# Fitting a minibinder to a Bacillota SIS domain

The target is a SIS domain-containing protein from Bacillota, and the sequence used here may be a single domain of it. Its binding site is a mostly helical surface that mixes hydrophobic, polar and charged side chains.

Target sequence: MLRLKEVYERTIEDTLGLADPETLVSAVEKMSKANIIDIYTSSANLYFAENFQFQMQEINQLVTVPKDDYIKSLTATNSDSSHLAFVVSFGGRGSSMEAFCKILKKNQVPIILLTSTQGNPLTAYADDIIYMASSENHYNKMSSFSTRMTLLYLLDSLYSLYFQLNYDQNLAFKLEAYERMTKTKKE

Starting minibinder, 63 residues: SFEEENNQYLVFIQKLFAELWAKKVFEKGEQGYDLEEYKKKYLSYAEKYMPKEAVDYFKELIK

Folding the sequences together gives this model.
């Protein structure tokens, strides 16, 4: 328990140390211009992408999380410059992700890459690169604790910067939607 | 209130960003960049993306 707490604390601290305010601002500005945000990732990262999709839905921003390679390919093929693509890929090896990135570039879709510091060939396609901290330790061999913590923290960070950019509008939308959803229960 | 709770939550998160951004400003100065130029640049970003309480906190950090 105590050692896992230390892994989380170090991961957050390392993520803060890697964060570039100019890059975060650039990413959030792209988010604000997009009609649709599509998130390309795999495995356990899909669940964190879906959590982000939920948070953004509460403030009226459409986010999609295509699940399999066919749907990812279809999503990329049908996207255009009004879309924004998030690509979450730690190392970029052994995946179809490059094929999707090539399609996105052809379609002039802006790409935000969330990746490790260990090198990722997908960086050649990215318009912004946000680095995920990670650490080698006992708990990471059991599970991807630091990778999950880094991704959640970065997505929450982007959400909060995005929320603040249009705070009154986002808050009003969230409150009005909540009231409409609960109206019939009170009647 | 829900509005008050939501605002307090965002202020807490944004103060963490203020600390991060202040650290990055001083790192630029240590690397030989124009410190006052980066203070102004990052302050303009903070004013756009942070609530007033976090902006005021950032200003104190970069004095």
């Amino acid at each position: 328990m105590l050692r896992l707490k230390e892994v989380y604390e170090r991961t957050i601290e390392d993520t803060l140390g890697l964060a570039d305010p100019e890059t975060l601002v650039s990413a959030v500005e792209k988010m604000s211009k997009a009609n649709i945000i599509d998130i390309y990732t795999s495995s356990a990262n899909l669940y964190f992408a879906e959590n982000f999709q939920f948070q953004m839905q509460e403030i009226n921003q459409l986010v999609t999380v295509p699940k399999d390679d066919y749907i990812k390919s279809l999503t990329a093929t049908n996207s255009d410059s009004s879309h924004l693509a998030f690509v979450v890929s730690f190392g970029g090896r052994g995946s179809s992700m490059e094929a999707f990135c090539k399609i996105l570039k052809k379609n002039q879709v802006p790409i935000i890459l969330l990746t490790s510091t260990q090198g990722n060939p997908l960086t050649a396609y990215a318009d912004d690169i946000i680095y995920m901290a990670s650490s080698e330790n006992h708990y990471n061999k059991m599970s991807s604790f630091s990778t999950r913590m880094t991704l959640l923290y970065l997505l929450d960070s982007l959400y909060s910067l995005y929320f603040q950019l249009n705070y009154d509008q986002n808050l009003a939308f969230k409150l009005e939607a909540y009231e409409r959803m609960t109206k019939t229960k009170k009647e | 209130s829900f509005e008050e709770e939501n605002n307090q939550y965002l202020v807490f998160i944004q103060k963490l960003f203020a600390e991060l951004w202040a650290k990055k400003v001083f790192e630029k100065g240590e690397q030989g960049y124009d410190l006052e130029e980066y203070k102004k640049k990052y302050l303009s970003y903070a004013e756009k993306y942070m609530p007033k309480e976090a902006v005021d906190y950032f200003k104190e950090l970069i004095k």

Each mutant was compared with the reference, meaning the best design up to that point. All structures and binding effects described here came from computation rather than measurement.

## Asparagine 7 to phenylalanine

Changing asparagine 7 to phenylalanine, in the binder's first helix, made predicted binding much weaker. Asn7 had only grazed target Tyr167. The mutant could not be placed reliably on the target, so its contacts offered no explanation, and the starting design remained the reference.

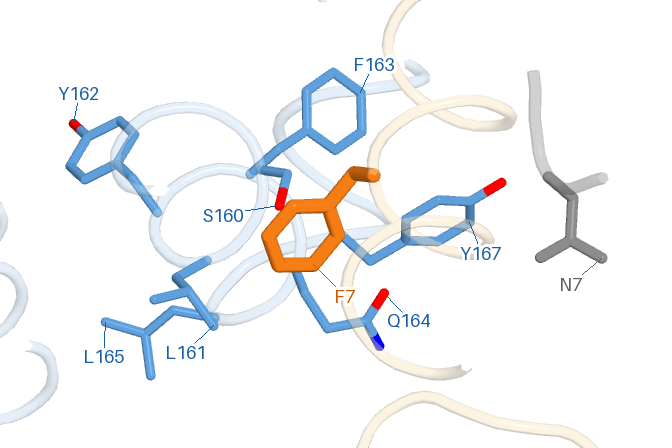
Asparagine 7 to phenylalanine, overlaid on the reference pose near target Phe163, Gln164 and Tyr167, with the old side chain gray, the new one orange and target residues blue. Each close-up shows one of several predicted models, with close polar atoms joined by dashes; the discussion ignores those that don't recur across predictions.

## Leucine 20 to tyrosine and tyrosine 45 to valine

The calculation disfavored leucine 20 to tyrosine combined with tyrosine 45 to valine. Leu20, in the first helix, had rested against target Leu16 and Ala19, while Tyr45, in the second, covered target Glu22 and Val25. No dependable pose emerged, and either added bulk at 20 or lost surface at 45 could have been responsible.

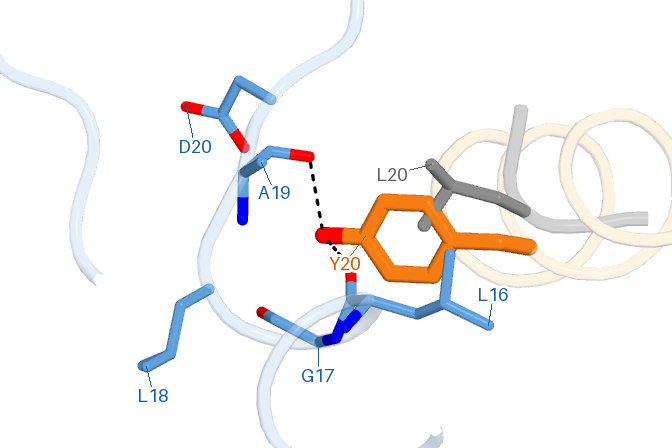
Leucine 20 to tyrosine beside target Leu16 and Ala19.

## Tyrosine 45 to aspartate

Tyrosine 45 to aspartate had a negative predicted effect. It removed the ring lying against target Glu22 and Val25. A short acidic side chain would cover valine poorly and might repel glutamate, although the pose was too uncertain to confirm this.

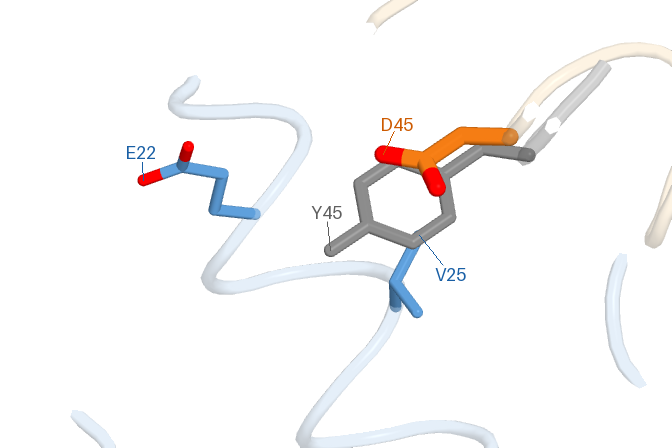
Tyrosine 45 to aspartate beside target Glu22 and Val25.

## Asparagine 7 to tyrosine

Asparagine 7 to tyrosine was strongly disfavored by the calculation. As with phenylalanine, there was no trustworthy pose. Together, these mutants suggested that an aromatic ring was a poor fit near target Tyr167, without showing why.

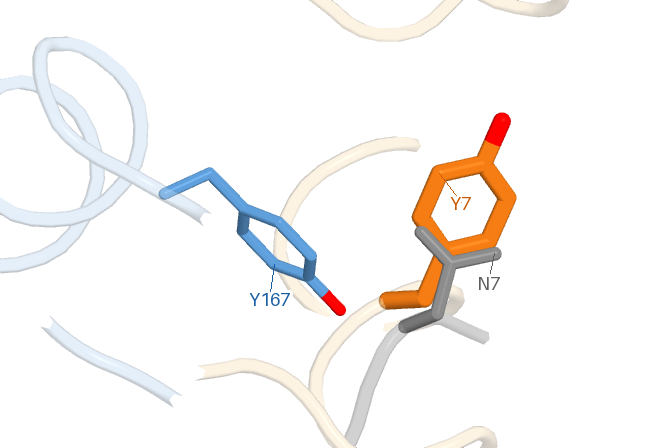
Asparagine 7 to tyrosine, overlaid on the reference pose near target Tyr167.

## Leucine 20 to glycine and proline 51 to alanine

Predicted binding became much stronger with leucine 20 to glycine and proline 51 to alanine, and this mutant became the reference. Both positions actually gave up contact: Gly20 only brushed target Leu16, and Ala51, in a loop, scarcely reached target Gln164, where proline had rested.

Elsewhere, binder Ile13 settled against target Ser160, and binder Asn6 and Gln14 gained hydrogen bonds to target Lys174 and Gln164, respectively, while some bonds to the target backbone disappeared. Less bulk may have let the first helix reseat, but neither mutation was tested alone.

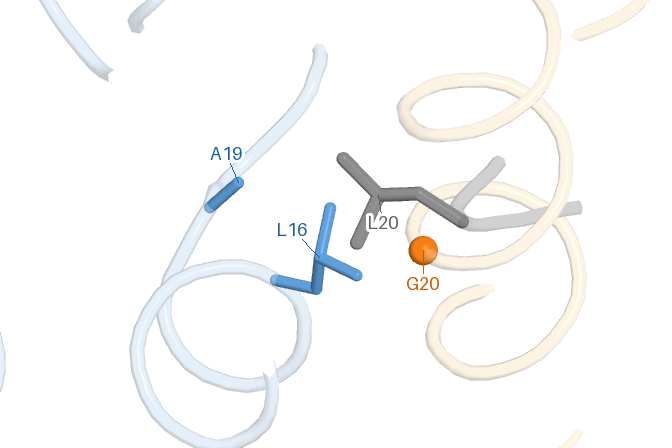
Leucine 20 to glycine beside target Leu16 and Ala19.

## Asparagine 7 to arginine and glycine 20 to serine

Asparagine 7 to arginine with glycine 20 to serine had a positive predicted effect, and both were carried forward. Arg7, like asparagine, hardly met target Tyr167. Ser20 formed a hydrogen bond to the backbone of target Leu16, and binder Tyr9 picked up target Gln55 and Tyr159. A small hydroxyl suits a close approach to backbone, though arginine may also have contributed.

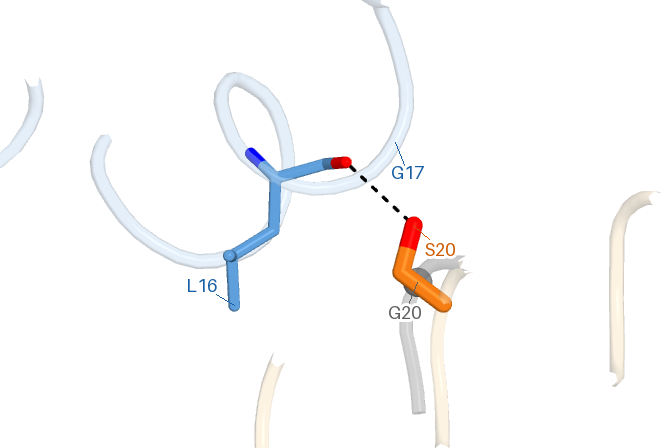
Glycine 20 to serine beside target Leu16 and Gly17.

## Glutamine 14 to phenylalanine and tyrosine 45 to alanine

Pairing glutamine 14 to phenylalanine with tyrosine 45 to alanine left predicted binding far weaker. Gln14, in the first helix, had hydrogen-bonded to target Ser160 and Gln164. Phenylalanine lay against those residues and Leu161 but could not supply the bonds. Ala45 kept only a trace of tyrosine's contact with target Pro21, Glu22 and Val25. Either loss could have been costly.

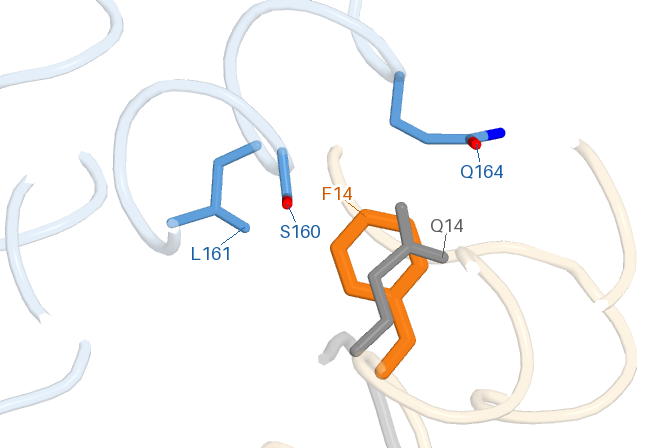
Glutamine 14 to phenylalanine among target Ser160, Leu161 and Gln164.

## Leucine 10 to lysine

The predicted effect of leucine 10 to lysine was strongly negative. From the first helix, Leu10 had nestled against target Ser160, Phe163 and Tyr167. Lysine retained only Phe163 and brought its positive charge near target Lys174. Repulsion may explain why binder Phe2 and Asn6 also lost their hold on Lys174.

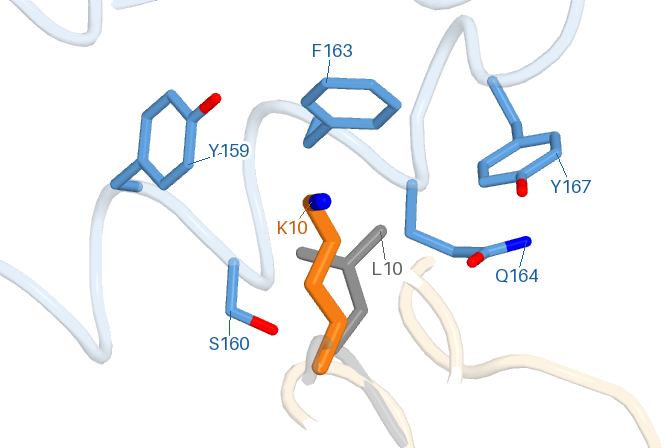
Leucine 10 to lysine among target Ser160, Phe163 and Tyr167.

## Leucine 10 to aspartate and phenylalanine 17 to methionine

Leucine 10 to aspartate with phenylalanine 17 to methionine left predicted binding about the same, and neither was kept. Asp10 only skimmed leucine's former partners. Farther along the helix, Met17 touched target Ser157 and Leu161, where phenylalanine had met Leu16, Leu24 and Ser157. Aspartate would avoid repelling target Lys174, but methionine might also have offset a cost.

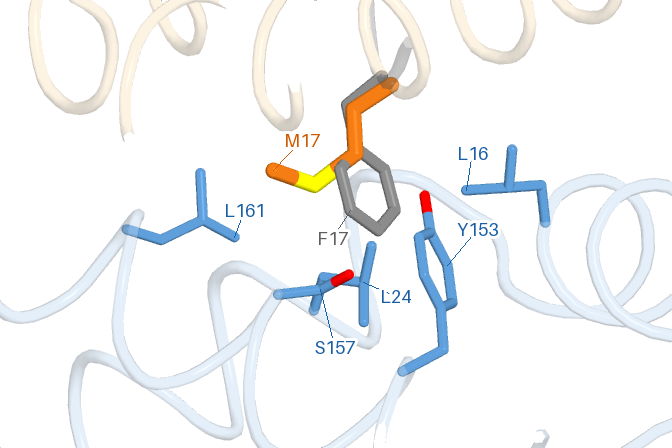
Phenylalanine 17 to methionine among target Leu16, Leu24, Ser157 and Leu161.

## Phenylalanine 2 to tyrosine and tyrosine 42 to phenylalanine

Predicted binding weakened with phenylalanine 2 to tyrosine and tyrosine 42 to phenylalanine. At the start of the first helix, Tyr2 kept target Lys174 and Leu175 and added Tyr178. In the second, Phe42 stayed against target Pro21 but lost its packing and hydrogen bond with Glu22. The missing hydroxyl was a possible cause, though the mutations were not separated.

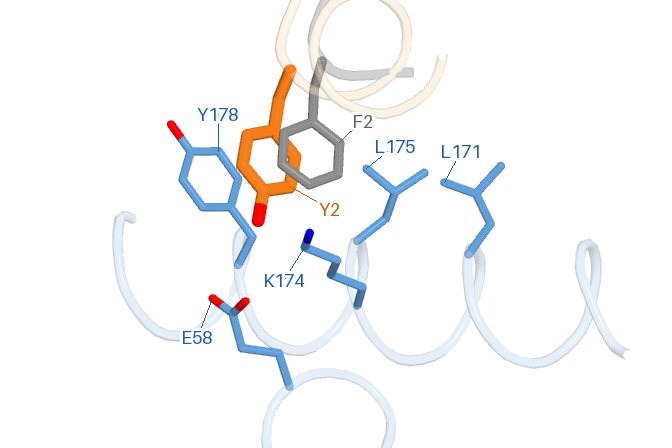
Phenylalanine 2 to tyrosine near target Lys174, Leu175 and Tyr178.

## Methionine 50 to phenylalanine

Methionine 50 to phenylalanine was neutral in the calculation and was not retained. This loop residue went from grazing target Gln164 to leaning on Leu161, while binder Trp21 lost target Leu24. The hydrophobic gains and losses may have cancelled.

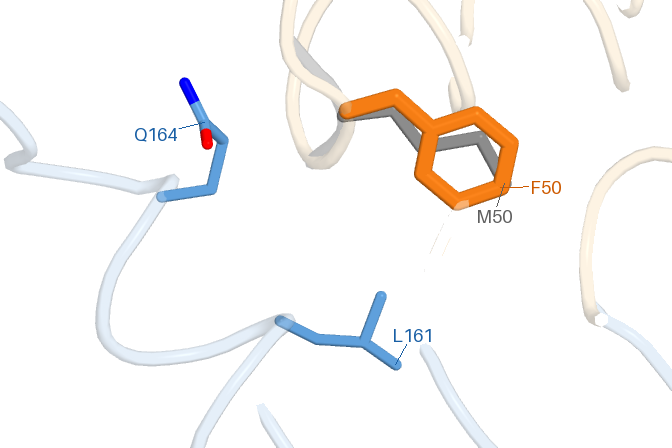
Methionine 50 to phenylalanine near target Leu161 and Gln164.

## Leucine 10 to valine and serine 20 to tyrosine

The calculation heavily disfavored leucine 10 to valine with serine 20 to tyrosine. The shorter valine no longer reached target Phe163 and Tyr167. Tyr20 lay against target Leu16 but lacked serine's hydrogen bond to its backbone. Both mutants carrying Tyr20 fared poorly, hinting that bulk was unwelcome there, although each included another mutation.

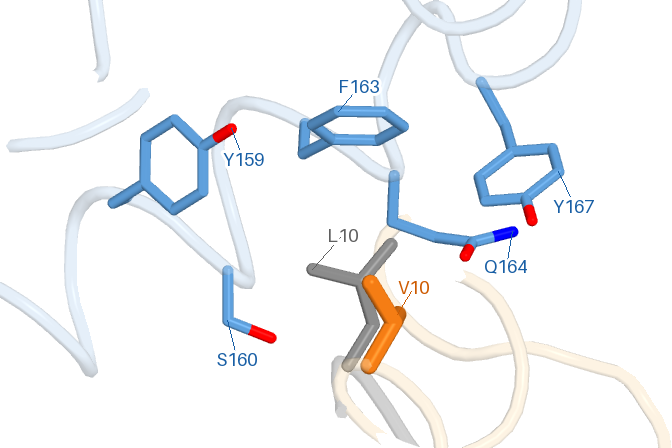
Leucine 10 to valine near target Ser160, Phe163 and Tyr167.

## Leucine 16 to alanine

Changing the binder's leucine 16 to alanine made little predicted difference, so the reference stood. Both side chains reached the target's own Leu16 from the first helix, suggesting that leucine's extra carbons added little.

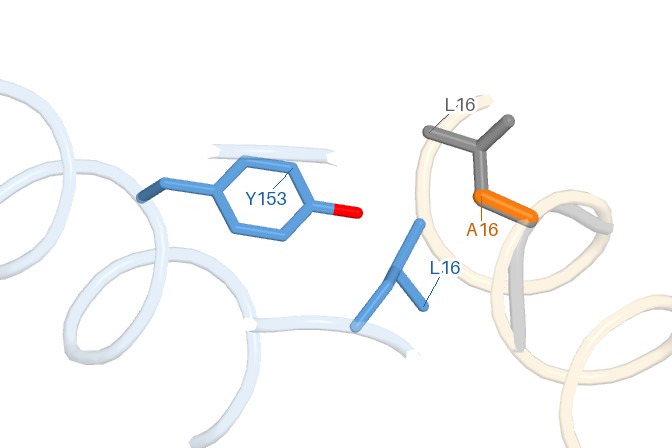
Binder leucine 16 to alanine near target Leu16 and Tyr153.

## Tyrosine 9 to histidine

With tyrosine 9 to histidine, predicted binding was essentially unchanged, and tyrosine stayed. Tyr9, in the first helix, had hydrogen-bonded to target Gln55 and rested on Tyr159, whereas histidine made no lasting contact. Those interactions apparently counted for little.

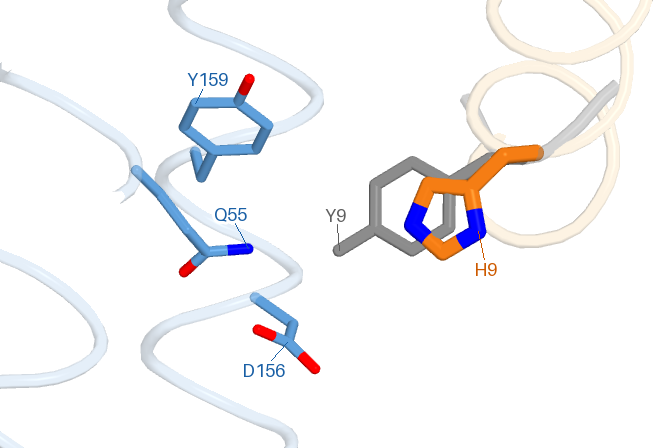
Tyrosine 9 to histidine near target Gln55, Asp156 and Tyr159.

## Phenylalanine 17 to valine

Phenylalanine 17 to valine was favored by the calculation and entered the reference. The ring had pressed against target Leu16, Leu24 and Ser157, while valine only brushed Leu16 and Ser157. However, binder Tyr49 gained packing with target Glu29, as did binder Met50 with target Leu161. The smaller side chain may have allowed these other parts of the binder to settle closer.

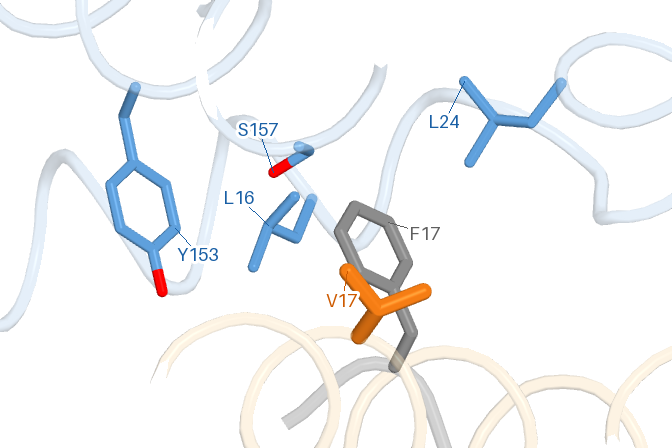
Phenylalanine 17 to valine among target Leu16, Leu24 and Ser157.

## Lysine 24 to serine

Lysine 24 to serine had no clear predicted effect and was set aside. Late in the first helix, Lys24 had formed a salt bridge with target Asp20 and a hydrogen bond to the Gly17 backbone. Serine kept only the contact with target Pro21. New hydrogen bonds from binder Leu10 and Gln14 to target Ser160 may have compensated.

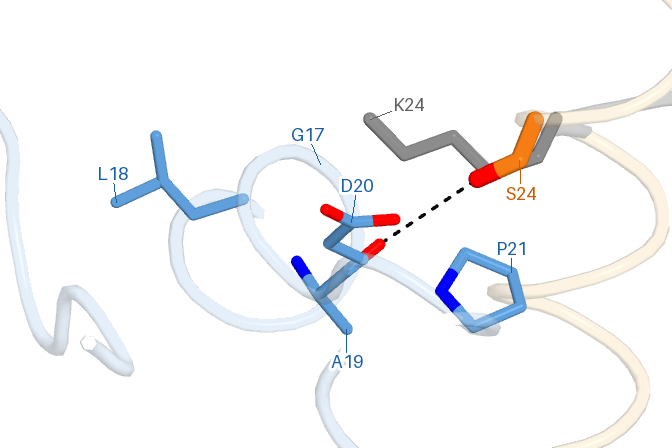
Lysine 24 to serine near target Gly17, Asp20 and Pro21.

## Tyrosine 42 to isoleucine

Predicted binding held steady with tyrosine 42 to isoleucine, leaving the reference unchanged. Like phenylalanine, isoleucine kept target Pro21 and lost Glu22. This time binder Tyr38 supplied a hydrogen bond to that glutamate and binder Lys28 paired with target Asp20, perhaps making up the difference.

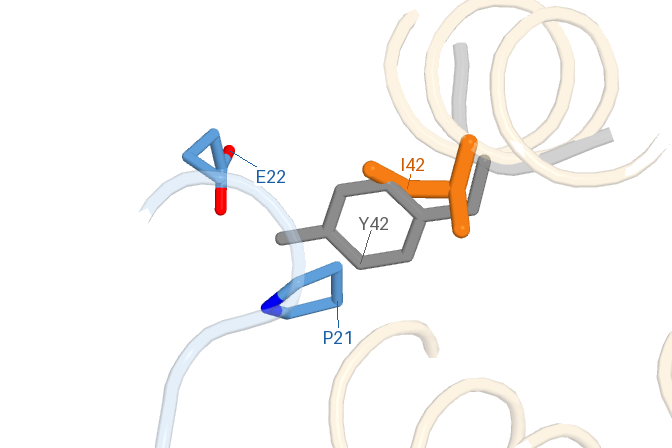
Tyrosine 42 to isoleucine beside target Pro21 and Glu22.

## Lysine 48 to leucine

The calculation was indifferent to lysine 48 to leucine, which was not adopted. In the second helix, Lys48 had formed a salt bridge with target Glu29 and lain along Leu165. Leucine made only glancing contact with target Gln164 and Leu165. Salt bridges compete with water, which may explain the small consequence.

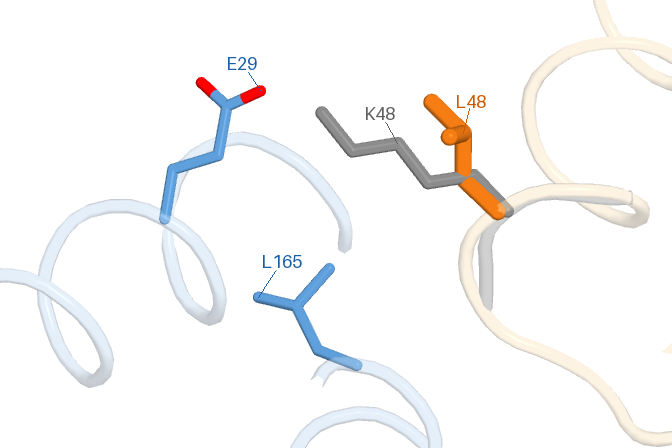
Lysine 48 to leucine near target Glu29 and Leu165.

## The resulting design

The best design carried asparagine 7 to arginine, phenylalanine 17 to valine, leucine 20 to serine and proline 51 to alanine. Its predicted binding was far stronger than the starting design's, and its interface was modelled with confidence.

Final sequence: SFEEENRQYLVFIQKLVAESWAKKVFEKGEQGYDLEEYKKKYLSYAEKYMAKEAVDYFKELIK

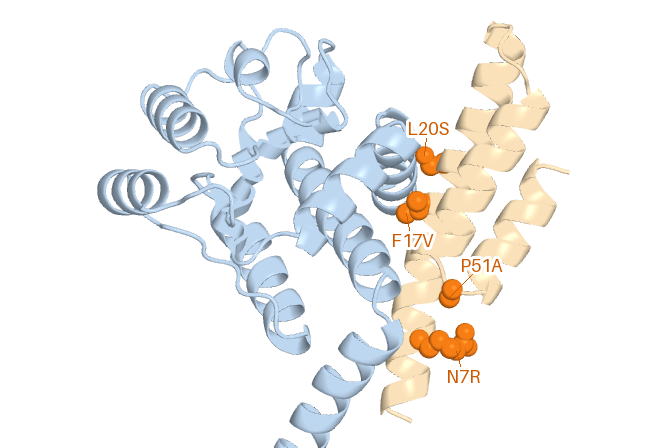
The whole final complex, with the target pale blue, the binder pale orange and side chains that differ from the start as orange spheres.

## What this target wants from a binder

The predictions favor two helices sharing the interface. On the first, Leu10 fills the patch around target Phe163 and Tyr167, and Gln14 offers hydrogen bonds to target Ser160 and Gln164, with Phe2, Ile13 and Trp21 adding hydrophobic contact. On the second, Tyr45 covers target Pro21, Glu22 and Val25, flanked by Tyr42 and by Tyr49, which was never varied. A hydrogen bond donor for target Glu22 appears useful.

Modest size is favored in the middle of the first helix: valine at 17 and, judging from paired mutations, a small residue at 20, such as a serine able to bond to the target backbone. Binder positions 9, 16, 24, 48 and 50 each tolerated the substitution tried.

The predictions argue against aromatic rings at binder position 7, positive charge at 10 and aspartate at 45. Less directly, they also discourage bulk at 20, small side chains at 45 and giving up the hydrogen bonds at 14.